Student: The target is DprA-like DNA processing chain A: MIVAGTGHRDLRDRDWIAGQIEKALIDMGASLVYVGMASGADLLMAKISWGLGIPFIAAKPWRGHKPRQADEYDYGRALHYADEVINVTNYDSYPGAWVYEERNRYMVDNADAYLAVLEAGRTGGTYNCVKYASRKGKSGIIIDPLMREVTKLG

The starting design is a 65-residue minibinder: MNFSKESLELFEEIKELFAEIRKETKDYELAVEIHAAMGAAKLSDDVEGKKRLVRVLKKILEAVR

This is the structural model for those sequences.
């Protein structure tokens, strides 16, 4: 099963989230994971996929995309261990906020299902990604650290 | 959490209704919206708000069965 990963950049209860990501990837039978290379859930999913021996694709929203300073180590390791690094757009400099949506839609379009770290009631790119995937009829798993619940859709 | 017993019990009922709705339909967009609404319910000791959500979810469940 090819899985598109998405989730918040700031994670409450990172250890619990990590355990749920690991369990979800195993339960889904993930054979390939797309990760968006943002802080938080994206880099955590890369780390866990690597630890499970599941190949992952690093989907950068633009060619010149760079991590925050605090993420440099994890980001560099994710690039090194990824089975493939993809530039969803070929801009060298930040082209605008729309590029994150384009990266998310690219990943969902190439996946069978999604895995999301999404807190109930939170708006933004993660919520929009899950809505897009749902509109496309994709099944998925929502890991909700606010409610401490895991919801399967499909 | 220091919410009332009634508020906690209502939230458990909300979760059960959501699970039943997910068994009855593959309208994933609807399911995502219900999940979003549950966040506000989880964070509040608003018993009347939870009662309203229970009533809405029961109507949705009847509609999808």
């Amino acid at each position: 099963m090819i899985v598109a990963g998405t989730g918040h950049r700031d994670l409450r209860d990172r250890d619990w989230i990590a355990g749920q990501i690991e369990k979800a990837l195993i339960d889904m039978g993930a054979s390939l994971v797309y990760v968006g290379m943002a802080s938080g859930a994206d880099l955590l999913m890369a780390k866990i996929s690597w630890g499970l021996g599941i190949p992952f694709i690093a989907a950068k929203p633009w060619r010149g995309h760079k991590p925050r300073q605090a993420d440099e180590y994890d980001y560099g390791r994710a690039l090194h261990y990824a089975d493939e690094v993809i530039n969803v757009t070929n801009y060298d400099s930040y082209p605008g906020a729309w590029v994150y949506e384009e990266r998310n839609r690219y990943m969902v379009d190439n996946a069978d299902a999604y895995l999301a770290v999404l807190e109930a009631g939170r708006t933004g790119g993660t919520y929009n990604c899950v809505k897009y995937a749902s509109r496309k009829g994709k099944s998925g798993i929502i890991i909700d650290p606010l409610m401490r619940e895991v919801t399967k859709l499909g | 959490m220091n919410f009332s017993k009634e508020s906690l019990e209502l939230f458990e009922e909300i979760k059960e209704l959501f699970a039943e709705i997910r068994k009855e339909t593959k309208d994933y967009e609807l399911a995502v919206e219900i999940h979003a609404a549950m966040g506000a319910a989880k964070l509040s000791d608003d018993v009347e708000g939870k009662k309203r959500l229970v009533r809405v979810l029961k109507k949705i469940l009847e509609a999808v069965r």

Where do they meet?

Tutor: The binder's first helix lies by target Met147, Glu149, Thr151 and Leu153. Its second covers a surface that includes target Leu118, Gly121, Tyr127, Lys131, Ser134 and Asp144. All structures and binding outcomes here are computed estimates, and none has been measured. Each mutant is made from the template, the best design so far, and compared with it.

Student: Binder Phe18 packs against target Thr151. What does F18I do?

Tutor: The mutant is expected to be a much weaker binder, with no reliable pose. Isoleucine is also hydrophobic, but perhaps cannot replace the ring's reach and flat face.

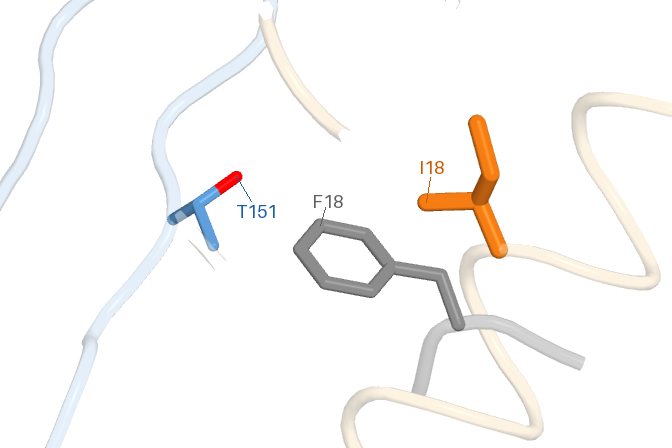
F18I beside target Thr151, with the old side chain gray, the new one orange and target residues blue. The close-ups each come from a single predicted structure, whose polar contacts are dashed; the text follows the consensus of the predictions, so the two can differ.

Student: And A31S, where the binder's alanine touches target Leu153?

Tutor: That gives a much stronger predicted binder and becomes the template. Ser31 still touches Leu153, and binder His35 gains packing against target Ile142. The helix may sit slightly differently, though these contacts hardly explain so large a gain.

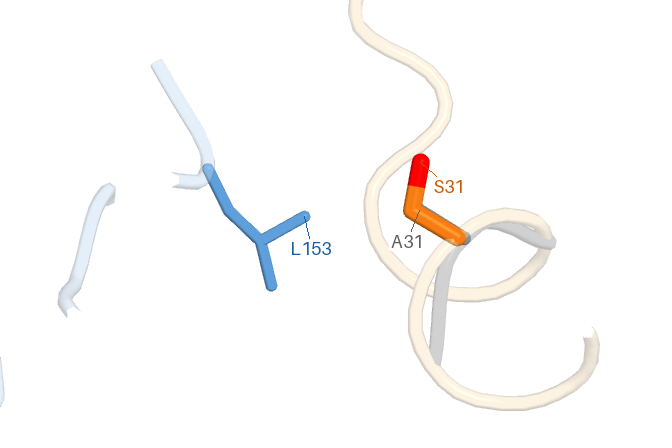
A31S beside target Leu153.

Student: Binder Lys15 forms a salt bridge with target Glu149. What about K15H?

Tutor: Expect a far weaker binder. His15 hydrogen-bonds to Glu149, but a shorter, mostly neutral side chain is probably a poor substitute for lysine's charge. Elsewhere, binder Ala36 gains a backbone hydrogen bond to target Gly121, while binder Arg22 loses its bond to the target's Lys152 backbone and His35 leaves Ile142.

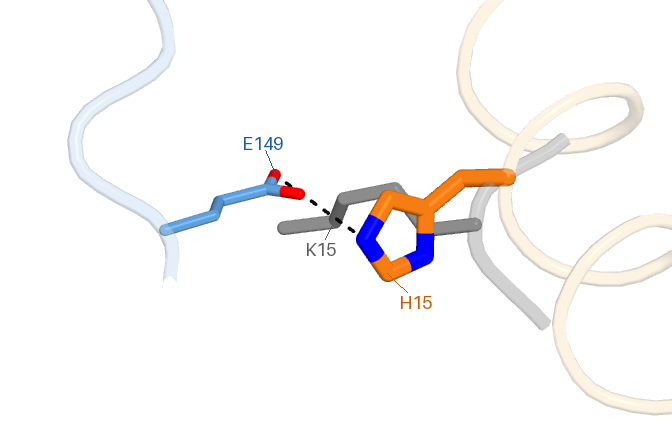
K15H beside target Glu149.

Student: Take F18Y/R22K/E33N. Binder Phe18 and Arg22 touch target Thr151, and Arg22 also bonds to the Lys152 backbone. Binder Glu33 hydrogen-bonds to target Tyr127 and pairs with Lys131.

Tutor: Predicted binding is much weaker, and the pose is uncertain. Asparagine gives up the charge facing Lys131, which may matter, but the three edits cannot be separated.

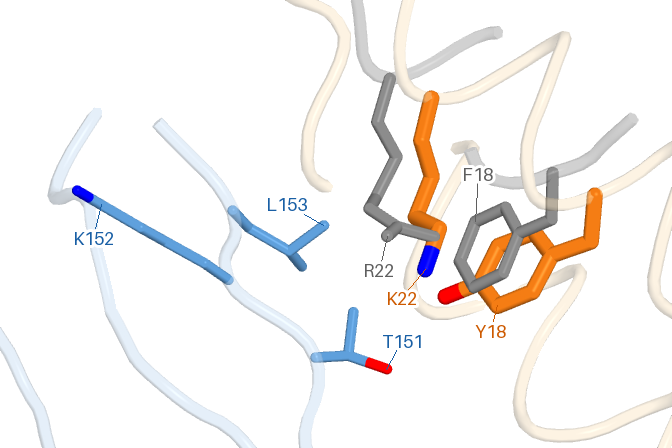
R22K and F18Y near target Thr151, Lys152 and Leu153.

Student: What of Y28W/S31L/A36L? Binder Tyr28 rests on target Ser134, Gly137, Lys138, Ser139, Leu153 and Gly154. Ser31 meets target Leu153, and Ala36 grazes target Ala120 and Gly121.

Tutor: A much weaker binder is expected, with no dependable placement. All three side chains grow, so crowding is plausible, though no single edit can be blamed.

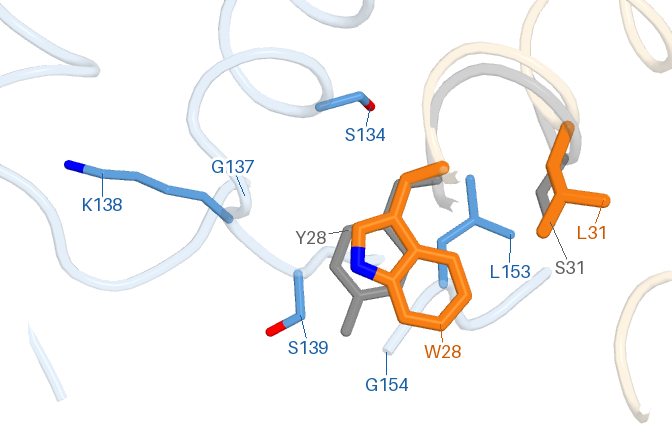
Y28W and S31L with target Ser134, Gly137, Lys138, Ser139, Leu153 and Gly154.

Student: Binder Glu29 lies against target Ser134 and Arg135. How does E29F fare?

Tutor: It comes out as a far weaker predicted binder. Phe29 packs on target Lys131 and Arg135, and the Ala36 backbone bond appears. However, binder Glu33 loses its salt bridge, Arg22 its backbone bond and His35 its Ile142 contact. This positively charged patch probably prefers an acid to a ring.

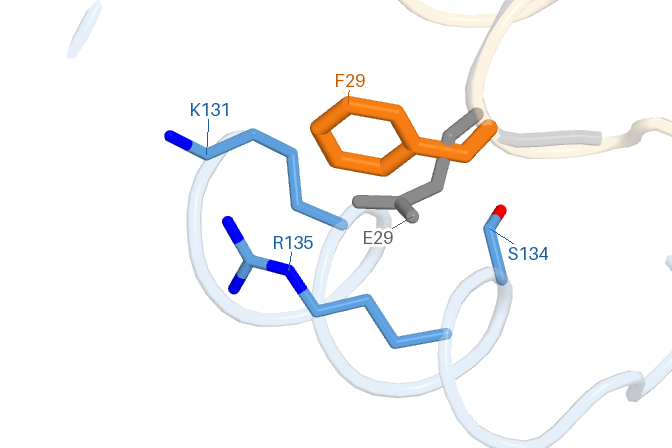
E29F near target Lys131, Ser134 and Arg135.

Student: Suppose Y28D replaces the binder tyrosine that spans target Ser134, Leu153 and the neighboring loops.

Tutor: The mutant should be a much weaker binder, and no pose is convincing. Aspartate likely covers too little of that surface and is costly to shield from water.

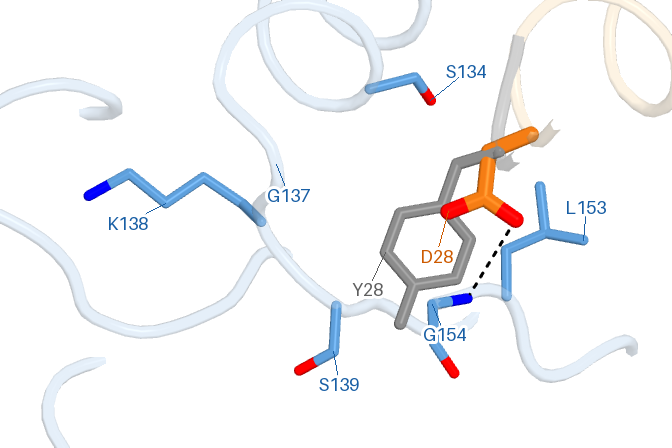
Y28D with target Ser134, Gly137, Lys138, Ser139, Leu153 and Gly154.

Student: How about E29D/H35M/A36W? Binder Glu29 touches target Ser134 and Arg135. His35 packs on target Leu118, Ala120 and Ile142 and hydrogen-bonds to Asp144. Ala36 brushes target Ala120 and Gly121.

Tutor: The prediction is a far weaker binder without a settled pose. Methionine cannot reproduce histidine's hydrogen bond, tryptophan adds bulk and aspartate shortens the acid's reach. Any of these could contribute.

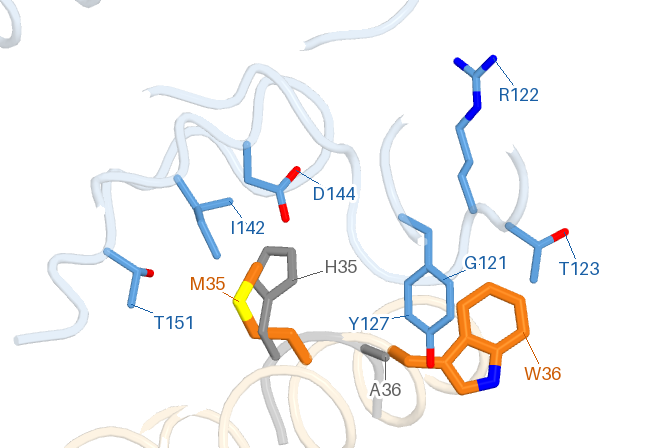
H35M and A36W among target Gly121, Arg122, Thr123, Tyr127, Ile142, Asp144 and Thr151.

Student: And A36V alone, at that light contact with target Ala120 and Gly121?

Tutor: It too is expected to be a much weaker binder, with no trustworthy pose. Valine branches right beside the backbone and may keep the helix from approaching the target's loop. A light contact need not mean spare room.

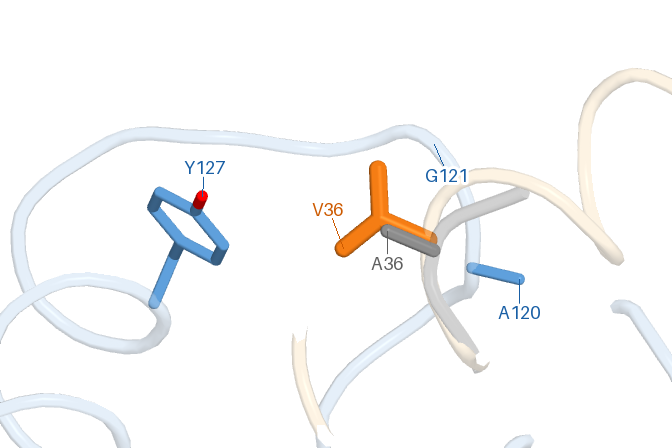
A36V near target Ala120, Gly121 and Tyr127.

Student: Consider K15R/S31P/K58E. Binder Lys15 pairs with target Glu149, Ser31 touches target Leu153, and Lys58, on the third helix, makes no lasting contact.

Tutor: Modelled binding weakens sharply, and the placement is unreliable. Proline tends to disrupt helices, making it a natural suspect, but the effect of each edit is unknown.

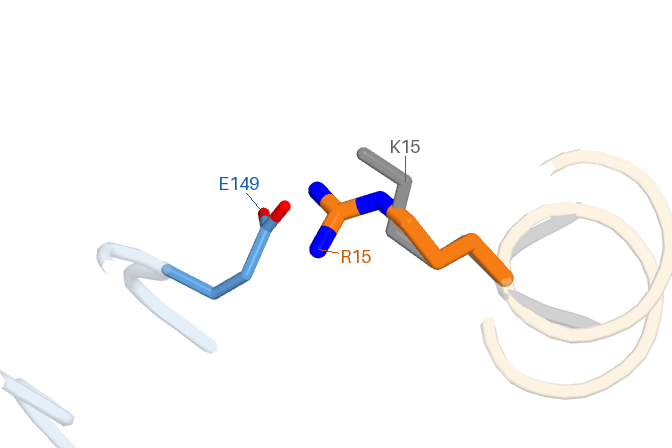
K15R beside target Glu149, with the mutant laid onto the template's pose.

Student: What happens with R22Q/K42R/L43K? Binder Arg22 contacts target Thr151 and the Lys152 backbone, Lys42 touches target Met147, and Leu43 touches target Leu146.

Tutor: This is a much weaker binder by prediction, again lacking a clear pose. Putting a charge against hydrophobic Leu146 may be costly, although that edit is not isolated.

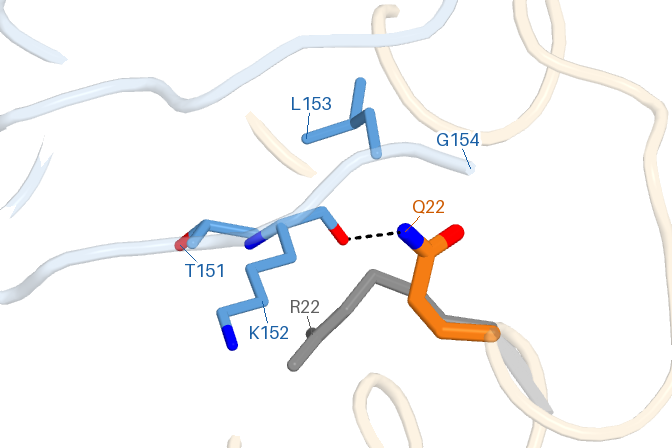
R22Q near target Thr151, Lys152, Leu153 and Gly154.

Student: And K15N/A36H/K42L? Binder Lys15 pairs with target Glu149, Ala36 skims target Ala120 and Gly121, and Lys42 lies on target Met147.

Tutor: The expected result is a weaker binder. Asn15 only grazes Met147 and Glu149. His36 makes the backbone bond to Gly121 and packs on it and target Tyr127, while Leu42 touches target Leu146 and Met147. Binder Phe11 gains Met147, and His35 loses Ile142. The missing salt bridge may outweigh the added packing.

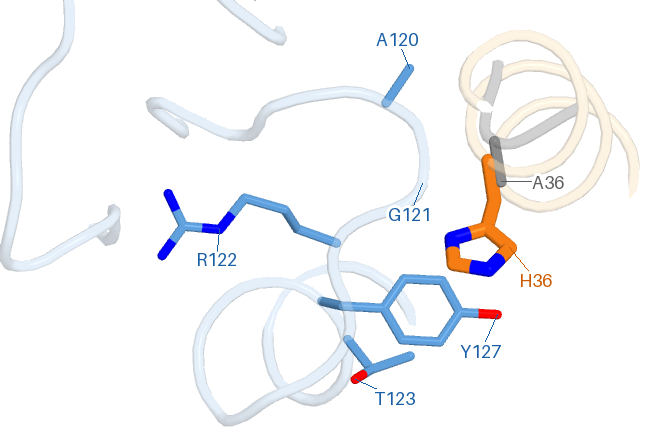
A36H among target Ala120, Gly121, Arg122, Thr123 and Tyr127.

Student: Binder His35 sits among target Leu118, Ala120 and Ile142 and bonds to Asp144. What does H35K do?

Tutor: It yields a far weaker predicted binder with no credible pose. Lysine could in principle pair with Asp144, but these hydrophobic surroundings seem to suit a compact ring that both packs and hydrogen-bonds.

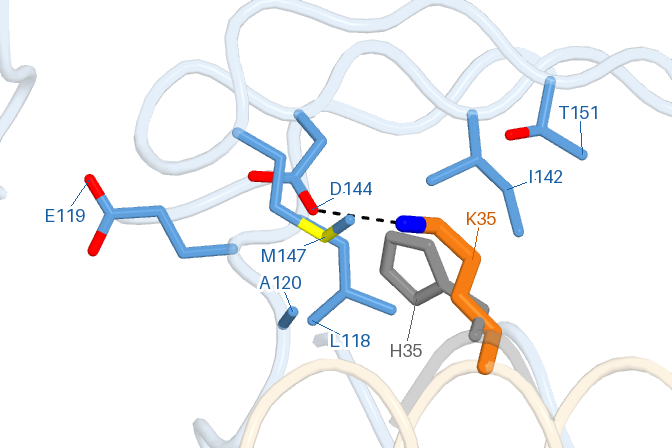
H35K with target Leu118, Glu119, Ala120, Ile142, Asp144, Met147 and Thr151.

Student: What about E33W, replacing the binder glutamate that engages target Tyr127 and Lys131?

Tutor: A much weaker binder is predicted. Trp33 merely brushes Tyr127, so both the hydrogen bond and the salt bridge go with little in return, which probably explains the drop.

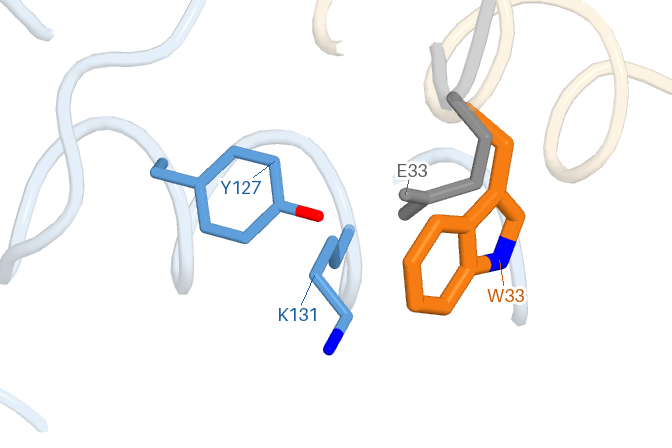
E33W near target Tyr127 and Lys131.

Student: Binder Arg22 packs on target Thr151 and bonds to the Lys152 backbone. How does R22V turn out?

Tutor: It is expected to be a stronger binder and becomes the template, keeping Ser31. Val22 retains the Thr151 packing without the hydrogen bond. Binder Phe11 gains target Met147 and Ala36 bonds to target Gly121, while His35 leaves Ile142 and Lys42 leaves Met147. Perhaps a compact side chain packs here at less cost than a flexible, charged one.

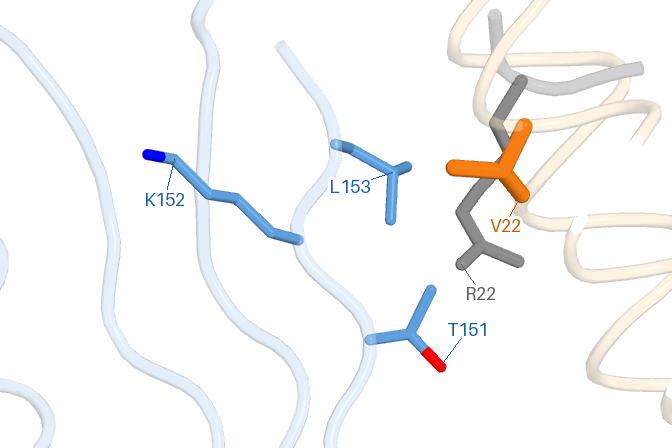
R22V near target Thr151, Lys152 and Leu153.

Student: With binder Ala36 now bonded backbone to backbone with target Gly121, what does A36L do?

Tutor: Predicted binding becomes far weaker, with no reliable pose. Leucine may obstruct that close approach. Size is probably not the whole story, since histidine kept the bond in the K15N/A36H/K42L mutant.

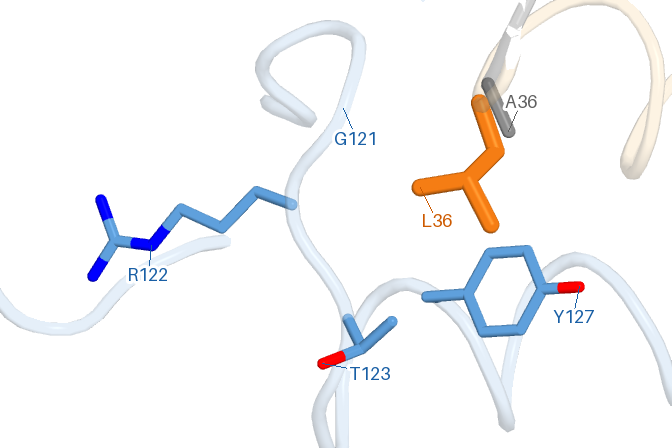
A36L near target Gly121, Arg122, Thr123 and Tyr127.

Student: And E29H, where the binder's glutamate meets target Ser134 and Arg135?

Tutor: That should be a much weaker binder. His29 makes only glancing contact with those two and target Lys131, although binder Ala36 gains packing on target Tyr127. As with phenylalanine, losing the negative charge is a likely cause.

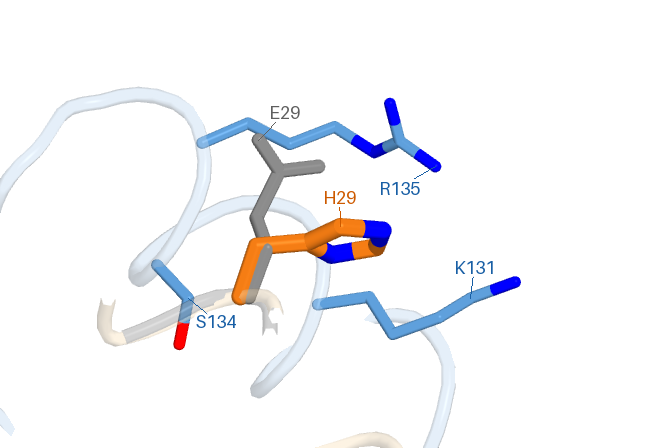
E29H near target Lys131, Ser134 and Arg135.

Student: What about A19K/S31L/V54I? Binder Ala19 and Val54 have no regular target contact, and Ser31 touches target Leu153.

Tutor: Together they give a stronger predicted binder, and all three enter the template. Lys19 adds a salt bridge to target Glu149, Leu31 packs on Leu153, and Ile54 has no regular contact either. The charge pairing and hydrophobic packing could both help, but neither can be credited alone. Leucine is evidently tolerated at 31 in this setting.

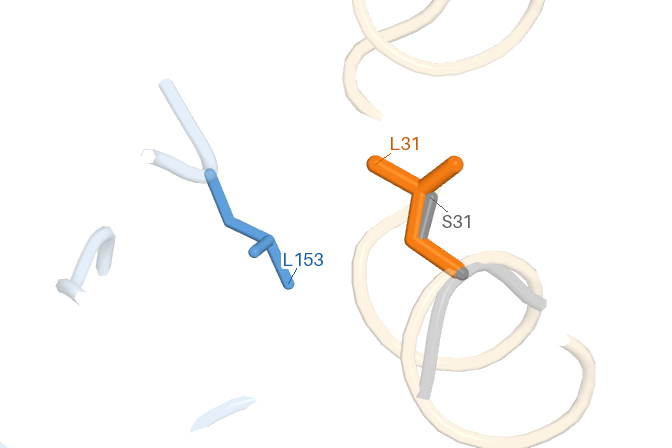
S31L beside target Leu153.

Student: Binder Val32 packs on target Tyr127 and Val130. What does V32S do?

Tutor: The mutant is expected to be a far weaker binder, and its pose is uncertain. Serine is smaller and polar, so it probably leaves that hydrophobic patch poorly covered.

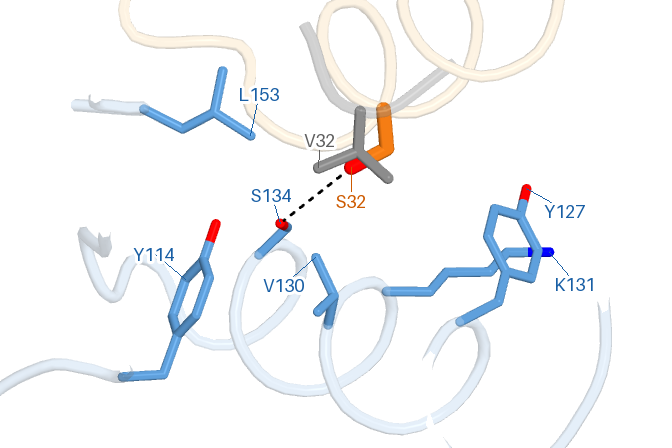
V32S among target Tyr114, Tyr127, Val130, Lys131, Ser134 and Leu153.

Student: Which design is best overall?

Tutor: The one carrying A19K/R22V/A31L/V54I relative to the start. It is expected to be a much stronger binder than the starting design, and its interface is predicted with confidence. Its sequence is: MNFSKESLELFEEIKELFKEIVKETKDYELLVEIHAAMGAAKLSDDVEGKKRLIRVLKKILEAVR

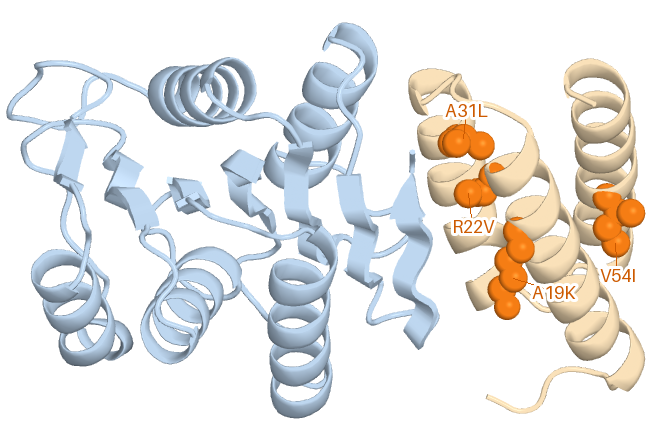
The final complex, with the target pale blue, the binder pale orange and side chains that differ from the start as orange spheres.

Student: So what does this target want from a binder?

Tutor: On the first helix, the predictions favor Phe18 and a compact Val22 against target Thr151, with positive charge facing target Glu149 from Lys15 and possibly Lys19.

On the second, they favor Tyr28 across the target's loops, hydrophobic Val32 on target Tyr127 and Val130, and His35 bonded to target Asp144. Glu29 and Glu33 suit the basic patch of target Lys131 and Arg135, and Ala36 lets the backbone meet target Gly121. Position 31, against target Leu153, is more permissive: serine improves on alanine, and leucine works in combination. Binder Phe11, Met38, Lys42 and Leu43 cover target Leu146 and Met147, though none is changed alone.

The predictions argue against giving up the charge at 15, putting rings at 29 or 33, losing the rings at 18, 28 or 35, making 32 small and polar, or placing valine or leucine at 36.